# Designing a nanobody against a DUF3349 domain-containing protein from Chloroflexota

Target sequence: MMPSKENMSEYFQRLLKVLQCAFTVPLWKEEYLPLIYYLYEETDLTEREVAFIVGQLISSNYMDVIHDVSEARTDFEPDENDMEELITRLEGCGFGAWAKDSIGYK

Starting nanobody, numbered sequentially along the chain: QVQLVESGGRLVQTGGSLRLSCAASGDTSNQISDGWFRQAPGKEREFVAAIKPSKGKTYYADSVAGRFTISRDNAKNTVALQMNSLKPEDTAIYYCAARVRVGAGSYEDYWGQGTQVTVSS

Every structure here is computed, and all judgments of binding are drawn from those models without any measurement.

## 1. Y59K+R99E

Binder Y59 in CDR2 lies against target K29, E30 and L33. R99 in CDR3 touches target W28 and pairs with E31, close to the like-charged R89. How does Y59K+R99E compare with the starting design, the first reference?

It ranks far lower, with no reliable binding mode predicted. Either substitution could create repulsion: lysine beside target K29, or glutamate beside E31.

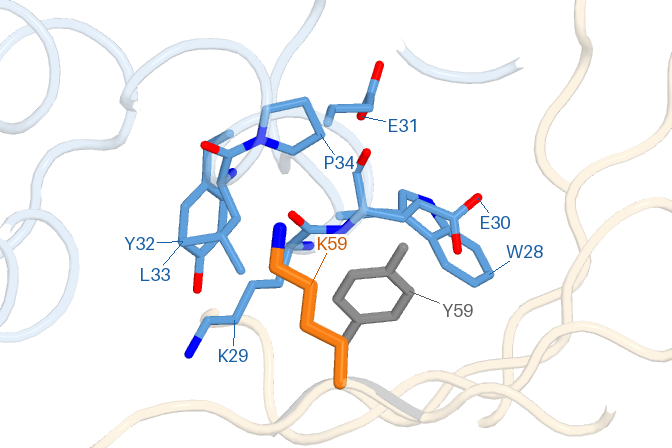
Y59K near target K29, E30 and L33, with the old side chain gray, the new one orange and target residues blue. In every panel, a dashed line is a polar contact in that particular model; the discussion ignores those that don't recur across predictions.

## 2. D34E+A97K+Y107L

Binder D34 in CDR1 grazes target W28, and A97 in CDR3 rests against it. Y107, also in CDR3, hydrogen-bonds to target E85 and touches R89. What follows from D34E+A97K+Y107L?

The design underperforms badly in silico, and its placement is uncertain. Lysine may crowd target W28, and leucine cannot make tyrosine's hydrogen bond.

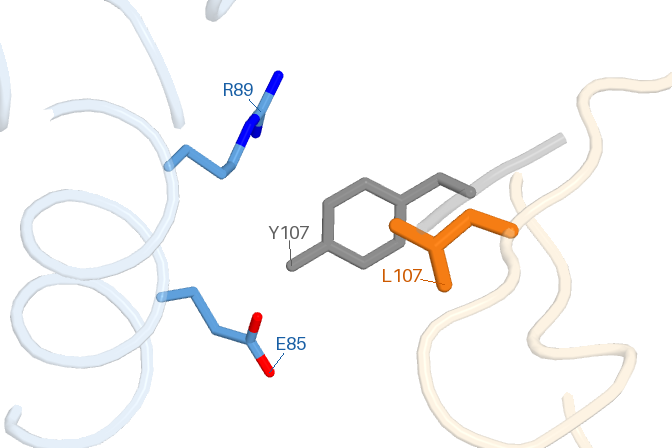
Y107L with target E85 and R89.

## 3. R99L+S106D

Binder R99 contacts target W28 and E31, while S106 in CDR3 has no lasting contact. How does R99L+S106D fare?

It ranks far below the reference and has no dependable predicted complex. Both leucine here and glutamate in design 1 remove the positive charge facing target E31, a plausible shared cause, though neither is tested alone.

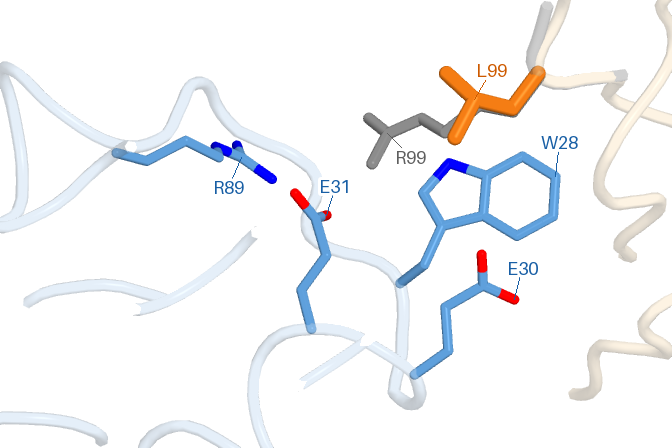
R99L beside target W28, E30 and E31.

## 4. R101K+D109N

In the binder's CDR3, R101 forms a salt bridge with target E85, and D109 hydrogen-bonds to target W28. What does R101K+D109N do?

It outperforms the starting design in silico and becomes the reference. N109 keeps the hydrogen bond, while K101 makes no persistent contact. Binder R99 gains a salt bridge to target E30, and framework E44 meets target S59. Removing a negative charge may suit this acidic surface, and the bridge from position 101 appears dispensable.

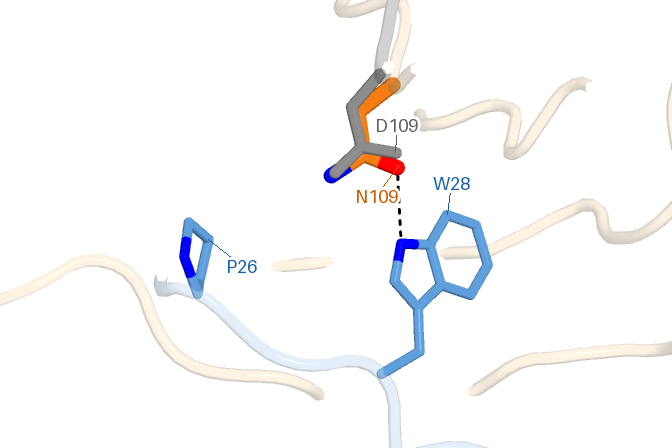
D109N with target P26 and W28.

## 5. D34L+K52N+R99K

Binder D34 skims target W28. K52 in CDR2 touches target E30 and pairs with D82. R99 lies against target W28 and E31 and bridges to E30 and E31, with R89 nearby. Where does D34L+K52N+R99K rank?

It ranks higher and is the new reference. K99 retains the packing and salt bridges without the close approach to target R89. N52 hydrogen-bonds to target E30, and binder K55 takes over the pairing with D82. L34 remains peripheral, and binder Y107 loses its packing against target E85. Less repulsion at 99 may help, but the credit cannot be divided.

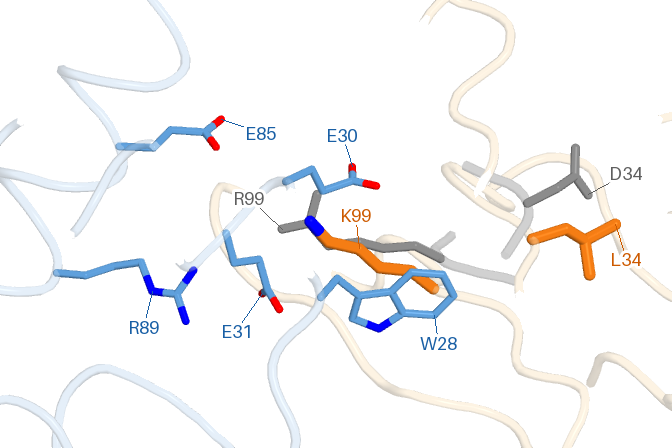
R99K and D34L near target W28, E30, E31 and R89.

## 6. P53V+G105Y

Binder P53 in CDR2 has no regular target contact, and G105 in CDR3 only brushes target E85 and R89. What comes of P53V+G105Y?

The design ranks about level, so the reference stays. Y105 lies against target E85, T88 and R89, binder Y107 regains packing with E85, and V53 stays out of contact. The contacts do not explain why this larger interface brings no gain.

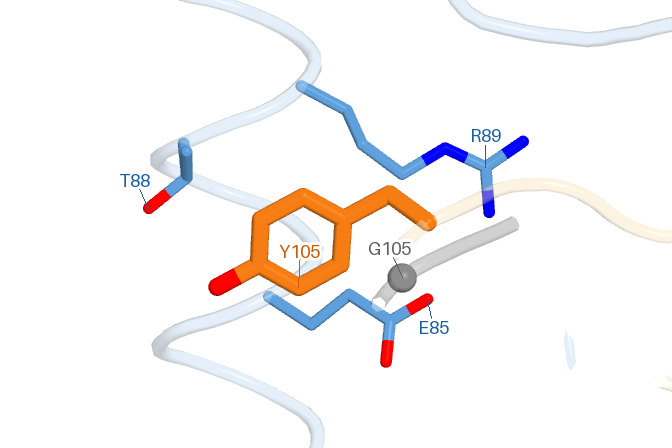
G105Y with target E85, T88 and R89.

## 7. S33Y+Y59F+A98V

Binder S33 in CDR1 touches target W28 and hydrogen-bonds to E30. Y59 rests on target K29 and E30, and A98 in CDR3 hardly reaches W28. How does S33Y+Y59F+A98V compare?

It underperforms in silico. Y33 touches target W28, E30 and E31 but lacks serine's hydrogen bond, while F59 and V98 keep the old contacts. Binder N52 and K99 lose their polar links to target E30, and K55 loses its bridge to D82. The bulky ring at 33 may disrupt this network.

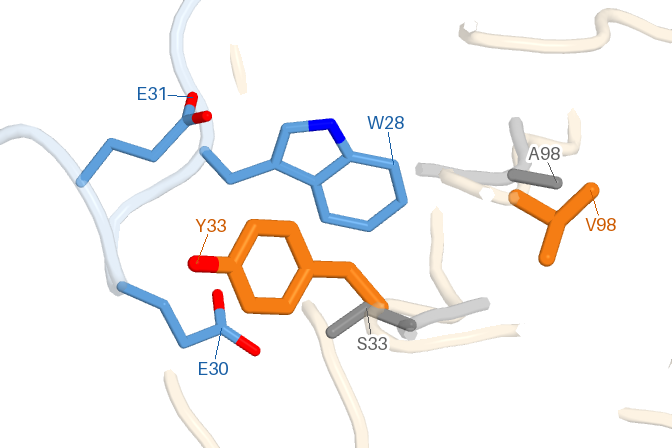
S33Y and A98V near target W28, E30 and E31.

## 8. S33A+A50M+N52R

Binder S33 and A50, the latter in CDR2, both touch target W28, while S33 and N52 hydrogen-bond to target E30. What happens with S33A+A50M+N52R?

The rank is far lower, and the model finds no convincing fit. Alanine removes a hydroxyl that serves target E30, and methionine may take up room needed by W28.

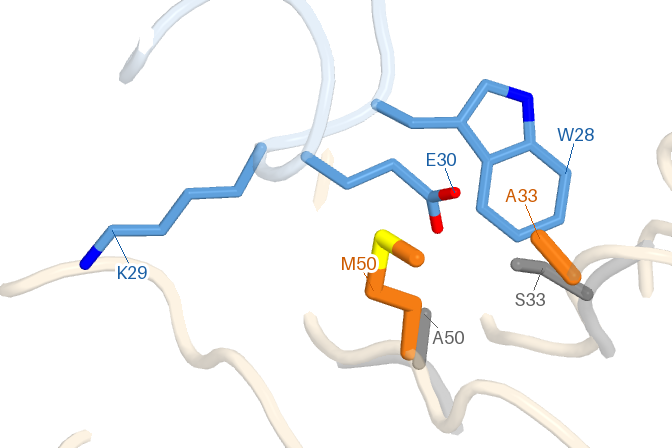
A50M and S33A beside target W28, K29 and E30.

## 9. K57G+A97I+Y107T

Binder K57 in CDR2 has no stable contact, A97 adjoins target W28, and Y107 hydrogen-bonds to target E85. How does K57G+A97I+Y107T perform?

It underperforms by a wide margin in silico, without a trustworthy docking geometry. As in design 2, position 97 grows and Y107 is replaced. Crowding of target W28, lost reach toward E85, or both could be responsible.

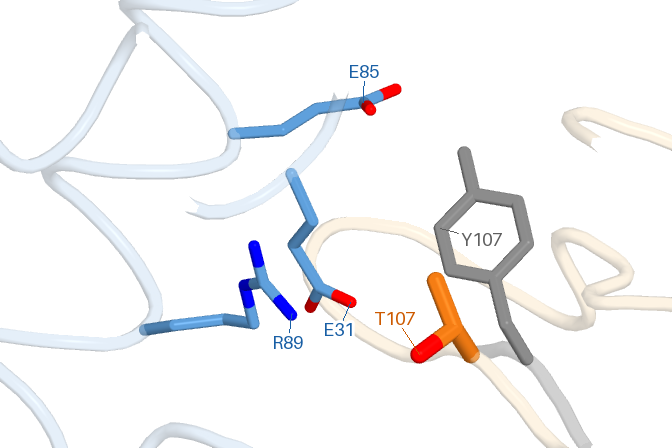
Y107T with target E31, E85 and R89.

## 10. N52R+G105Y

Binder N52 hydrogen-bonds to target E30, and G105 lies at the fringe of target E85 and R89. Where does N52R+G105Y land?

It roughly ties with the reference, which is retained. R52 forms salt bridges with target E30, D82 and E85, and Y105 touches T88 and G92. Binder K57 gains contact with target D79, and Y59 with D82. Meanwhile, binder E44, F47 and K55 lose their contacts with target S59, Y32 and D82, respectively. The interface seems to shift, trading old contacts for new ones.

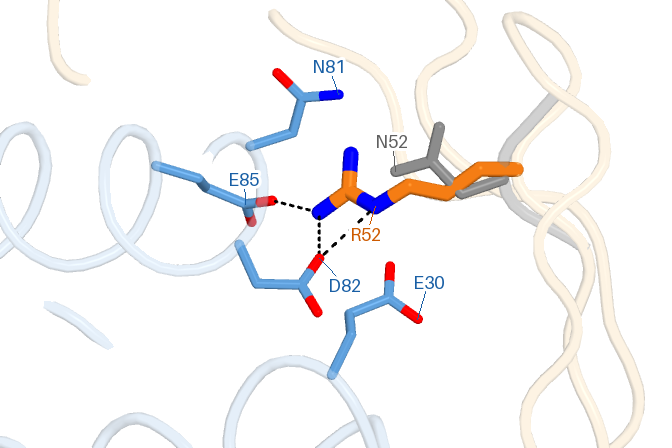
N52R with target E30, D82 and E85.

## 11. Y59W+A98M

Binder Y59 sits against target K29 and E30, and A98 is in marginal contact with target W28. What is the effect of Y59W+A98M?

The design ranks lower. W59 additionally reaches target L33, and M98 stays marginal. Binder N52 loses its hydrogen bond to target E30, K55 its bridge to D82, and K99 its packing against E31. Binder D62 also approaches the like-charged target D68. The added bulk may nudge the nanobody out of alignment.

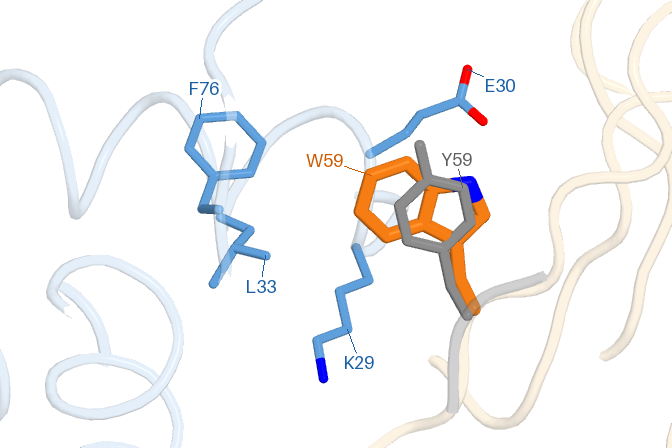
Y59W beside target K29, E30 and L33.

## 12. G105Y+S106T

Binder G105 makes glancing contact with target E85 and R89, and its neighbor S106 has no sustained contact. How does G105Y+S106T rank?

It ranks higher and becomes the reference. Y105 lies across target E85, T88 and R89, and binder Y107 regains packing against E85. Design 6 has these same gains without ranking higher, so they are an incomplete explanation. T106 makes no lasting contact, but its branched side chain might steady the loop.

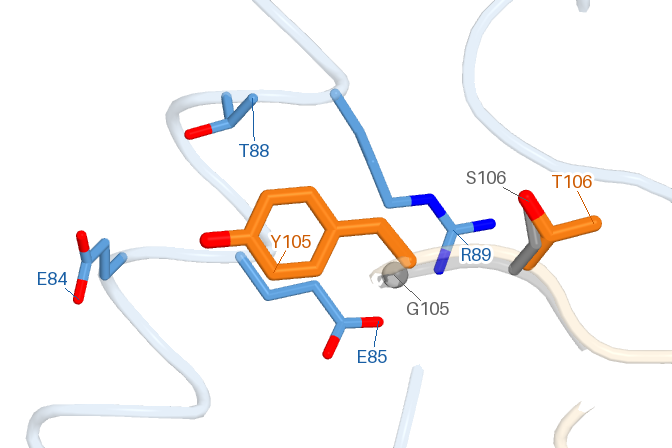
G105Y and S106T near target E85, T88 and R89.

## 13. Q31I+N52R

Binder Q31 in CDR1 has no consistent target contact, while N52 hydrogen-bonds to target E30. What does Q31I+N52R bring?

This design underperforms the reference in silico. I31 stays out of contact, and R52 pairs with target D82 and E85 instead of E30. Binder K99 gains a bridge to target E85, but K55 loses D82 and Y107 loses its hydrogen bond to E85. As in design 10, arginine appears to compete for partners already in use.

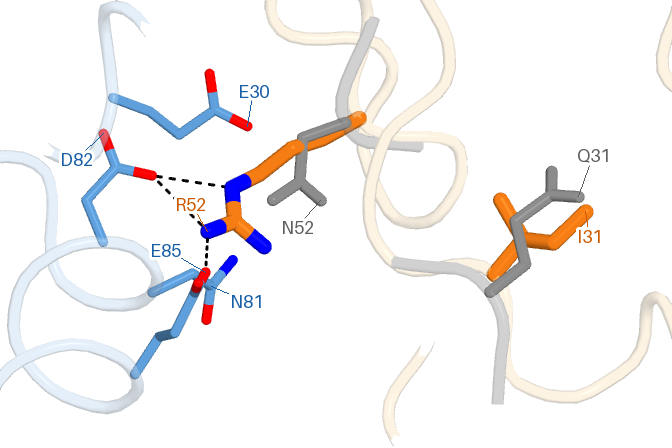
N52R and Q31I, with target E30, D82 and E85.

## 14. Y59R+N109R

Binder Y59 covers target K29 and E30, and N109 hydrogen-bonds to target W28. How does Y59R+N109R compare?

It ranks far lower, with no well-defined complex predicted. As in design 1, a positive charge replaces the ring beside target K29. Arginine at 109 also cannot accept a hydrogen bond from the tryptophan's indole NH.

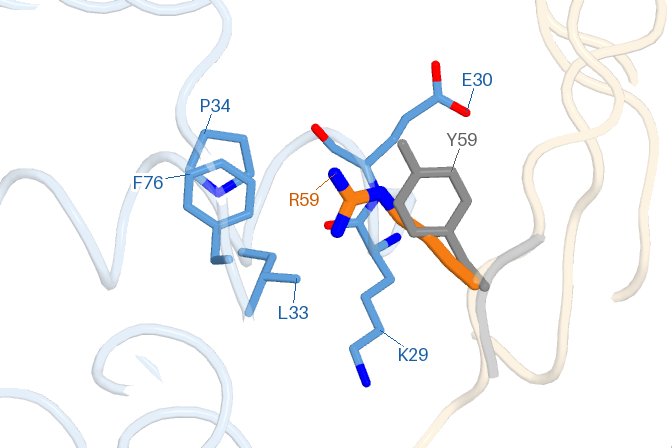
Y59R near target K29, E30 and L33.

## 15. S33T+Y59R+Y105L

Binder S33 engages target W28 and E30, Y59 meets K29 and E30, and Y105 spans E85, T88 and R89. What results from S33T+Y59R+Y105L?

The design falls far below the reference in rank, and its orientation is unresolved. A basic residue at 59 is again a suspect, although threonine may crowd target W28 and leucine lacks tyrosine's broad face.

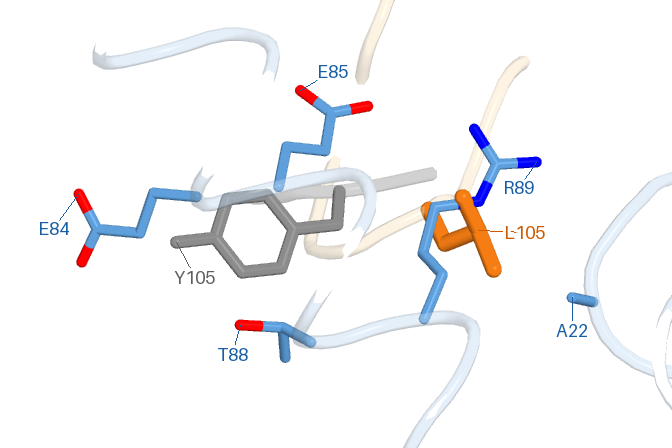
Y105L with target E85, T88 and R89.

## 16. I32M+Y107R+N109T

Binder I32 in CDR1 lightly touches target E30. Y107 rests on and hydrogen-bonds to target E85, and N109 hydrogen-bonds to W28. How does I32M+Y107R+N109T fare?

It underperforms heavily in silico, yielding no credible binding mode. Arginine could pair with target E85 but may be repelled by R89, and threonine may be too short to reach W28.

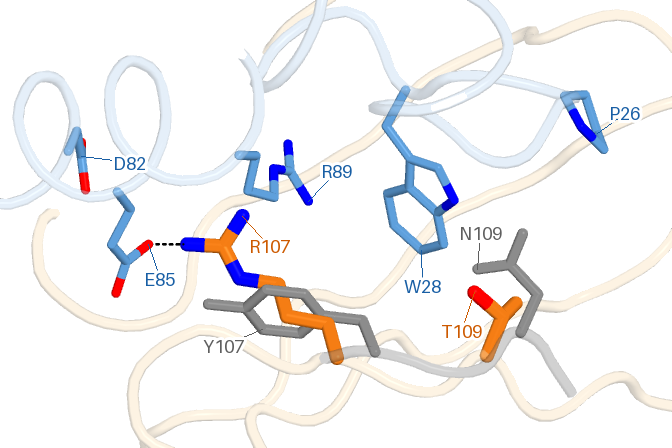
Y107R and N109T near target W28, E85 and R89.

## What this target wants from a binder

Design 12 is the best overall. It carries D34L+K52N+R99K+R101K+G105Y+S106T+D109N, ranks far higher than the starting design and has a confidently predicted interface.

Final sequence: QVQLVESGGRLVQTGGSLRLSCAASGDTSNQISLGWFRQAPGKEREFVAAINPSKGKTYYADSVAGRFTISRDNAKNTVALQMNSLKPEDTAIYYCAAKVKVGAYTYENYWGQGTQVTVSS

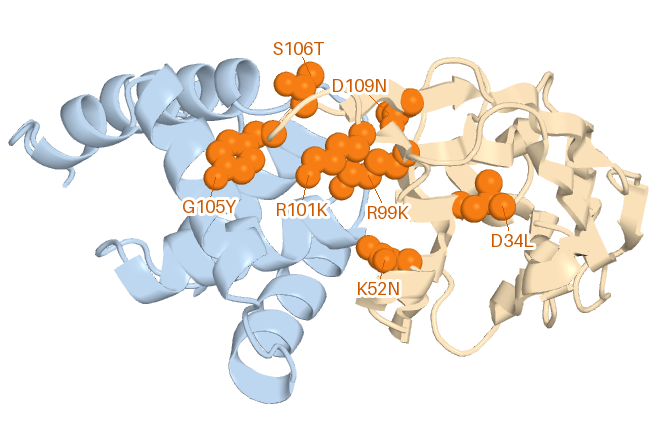
The final complex, with the target pale blue, the binder pale orange and side chains that differ from the start as orange spheres.

The predictions favor a snug pocket for target W28. Binder framework residues F37 and F47 supply aromatic walls, small side chains at 33, 50 and 97 leave room, and N109 offers a hydrogen bond. Framework W111 meets nearby target P26.

Around target E30 and E31, they favor serine at binder position 33, asparagine at 52 and a positive charge at 99, with K55 pairing with target D82. Tyrosine suits position 59, next to the Y60 backbone hydrogen bond to target K29. Tyrosines at 105 and 107 cover the target helix bearing E85, T88 and R89, with the gain appearing when T106 accompanies them.

The predictions disfavor designs that enlarge 33, 50 or 97, put a basic residue at 59, remove the positive charge at 99, replace Y107, or put arginine or threonine at 109. Extra salt bridges or packing bring no clear benefit when they displace existing contacts. Because every design combines substitutions, these preferences for individual positions remain inferences.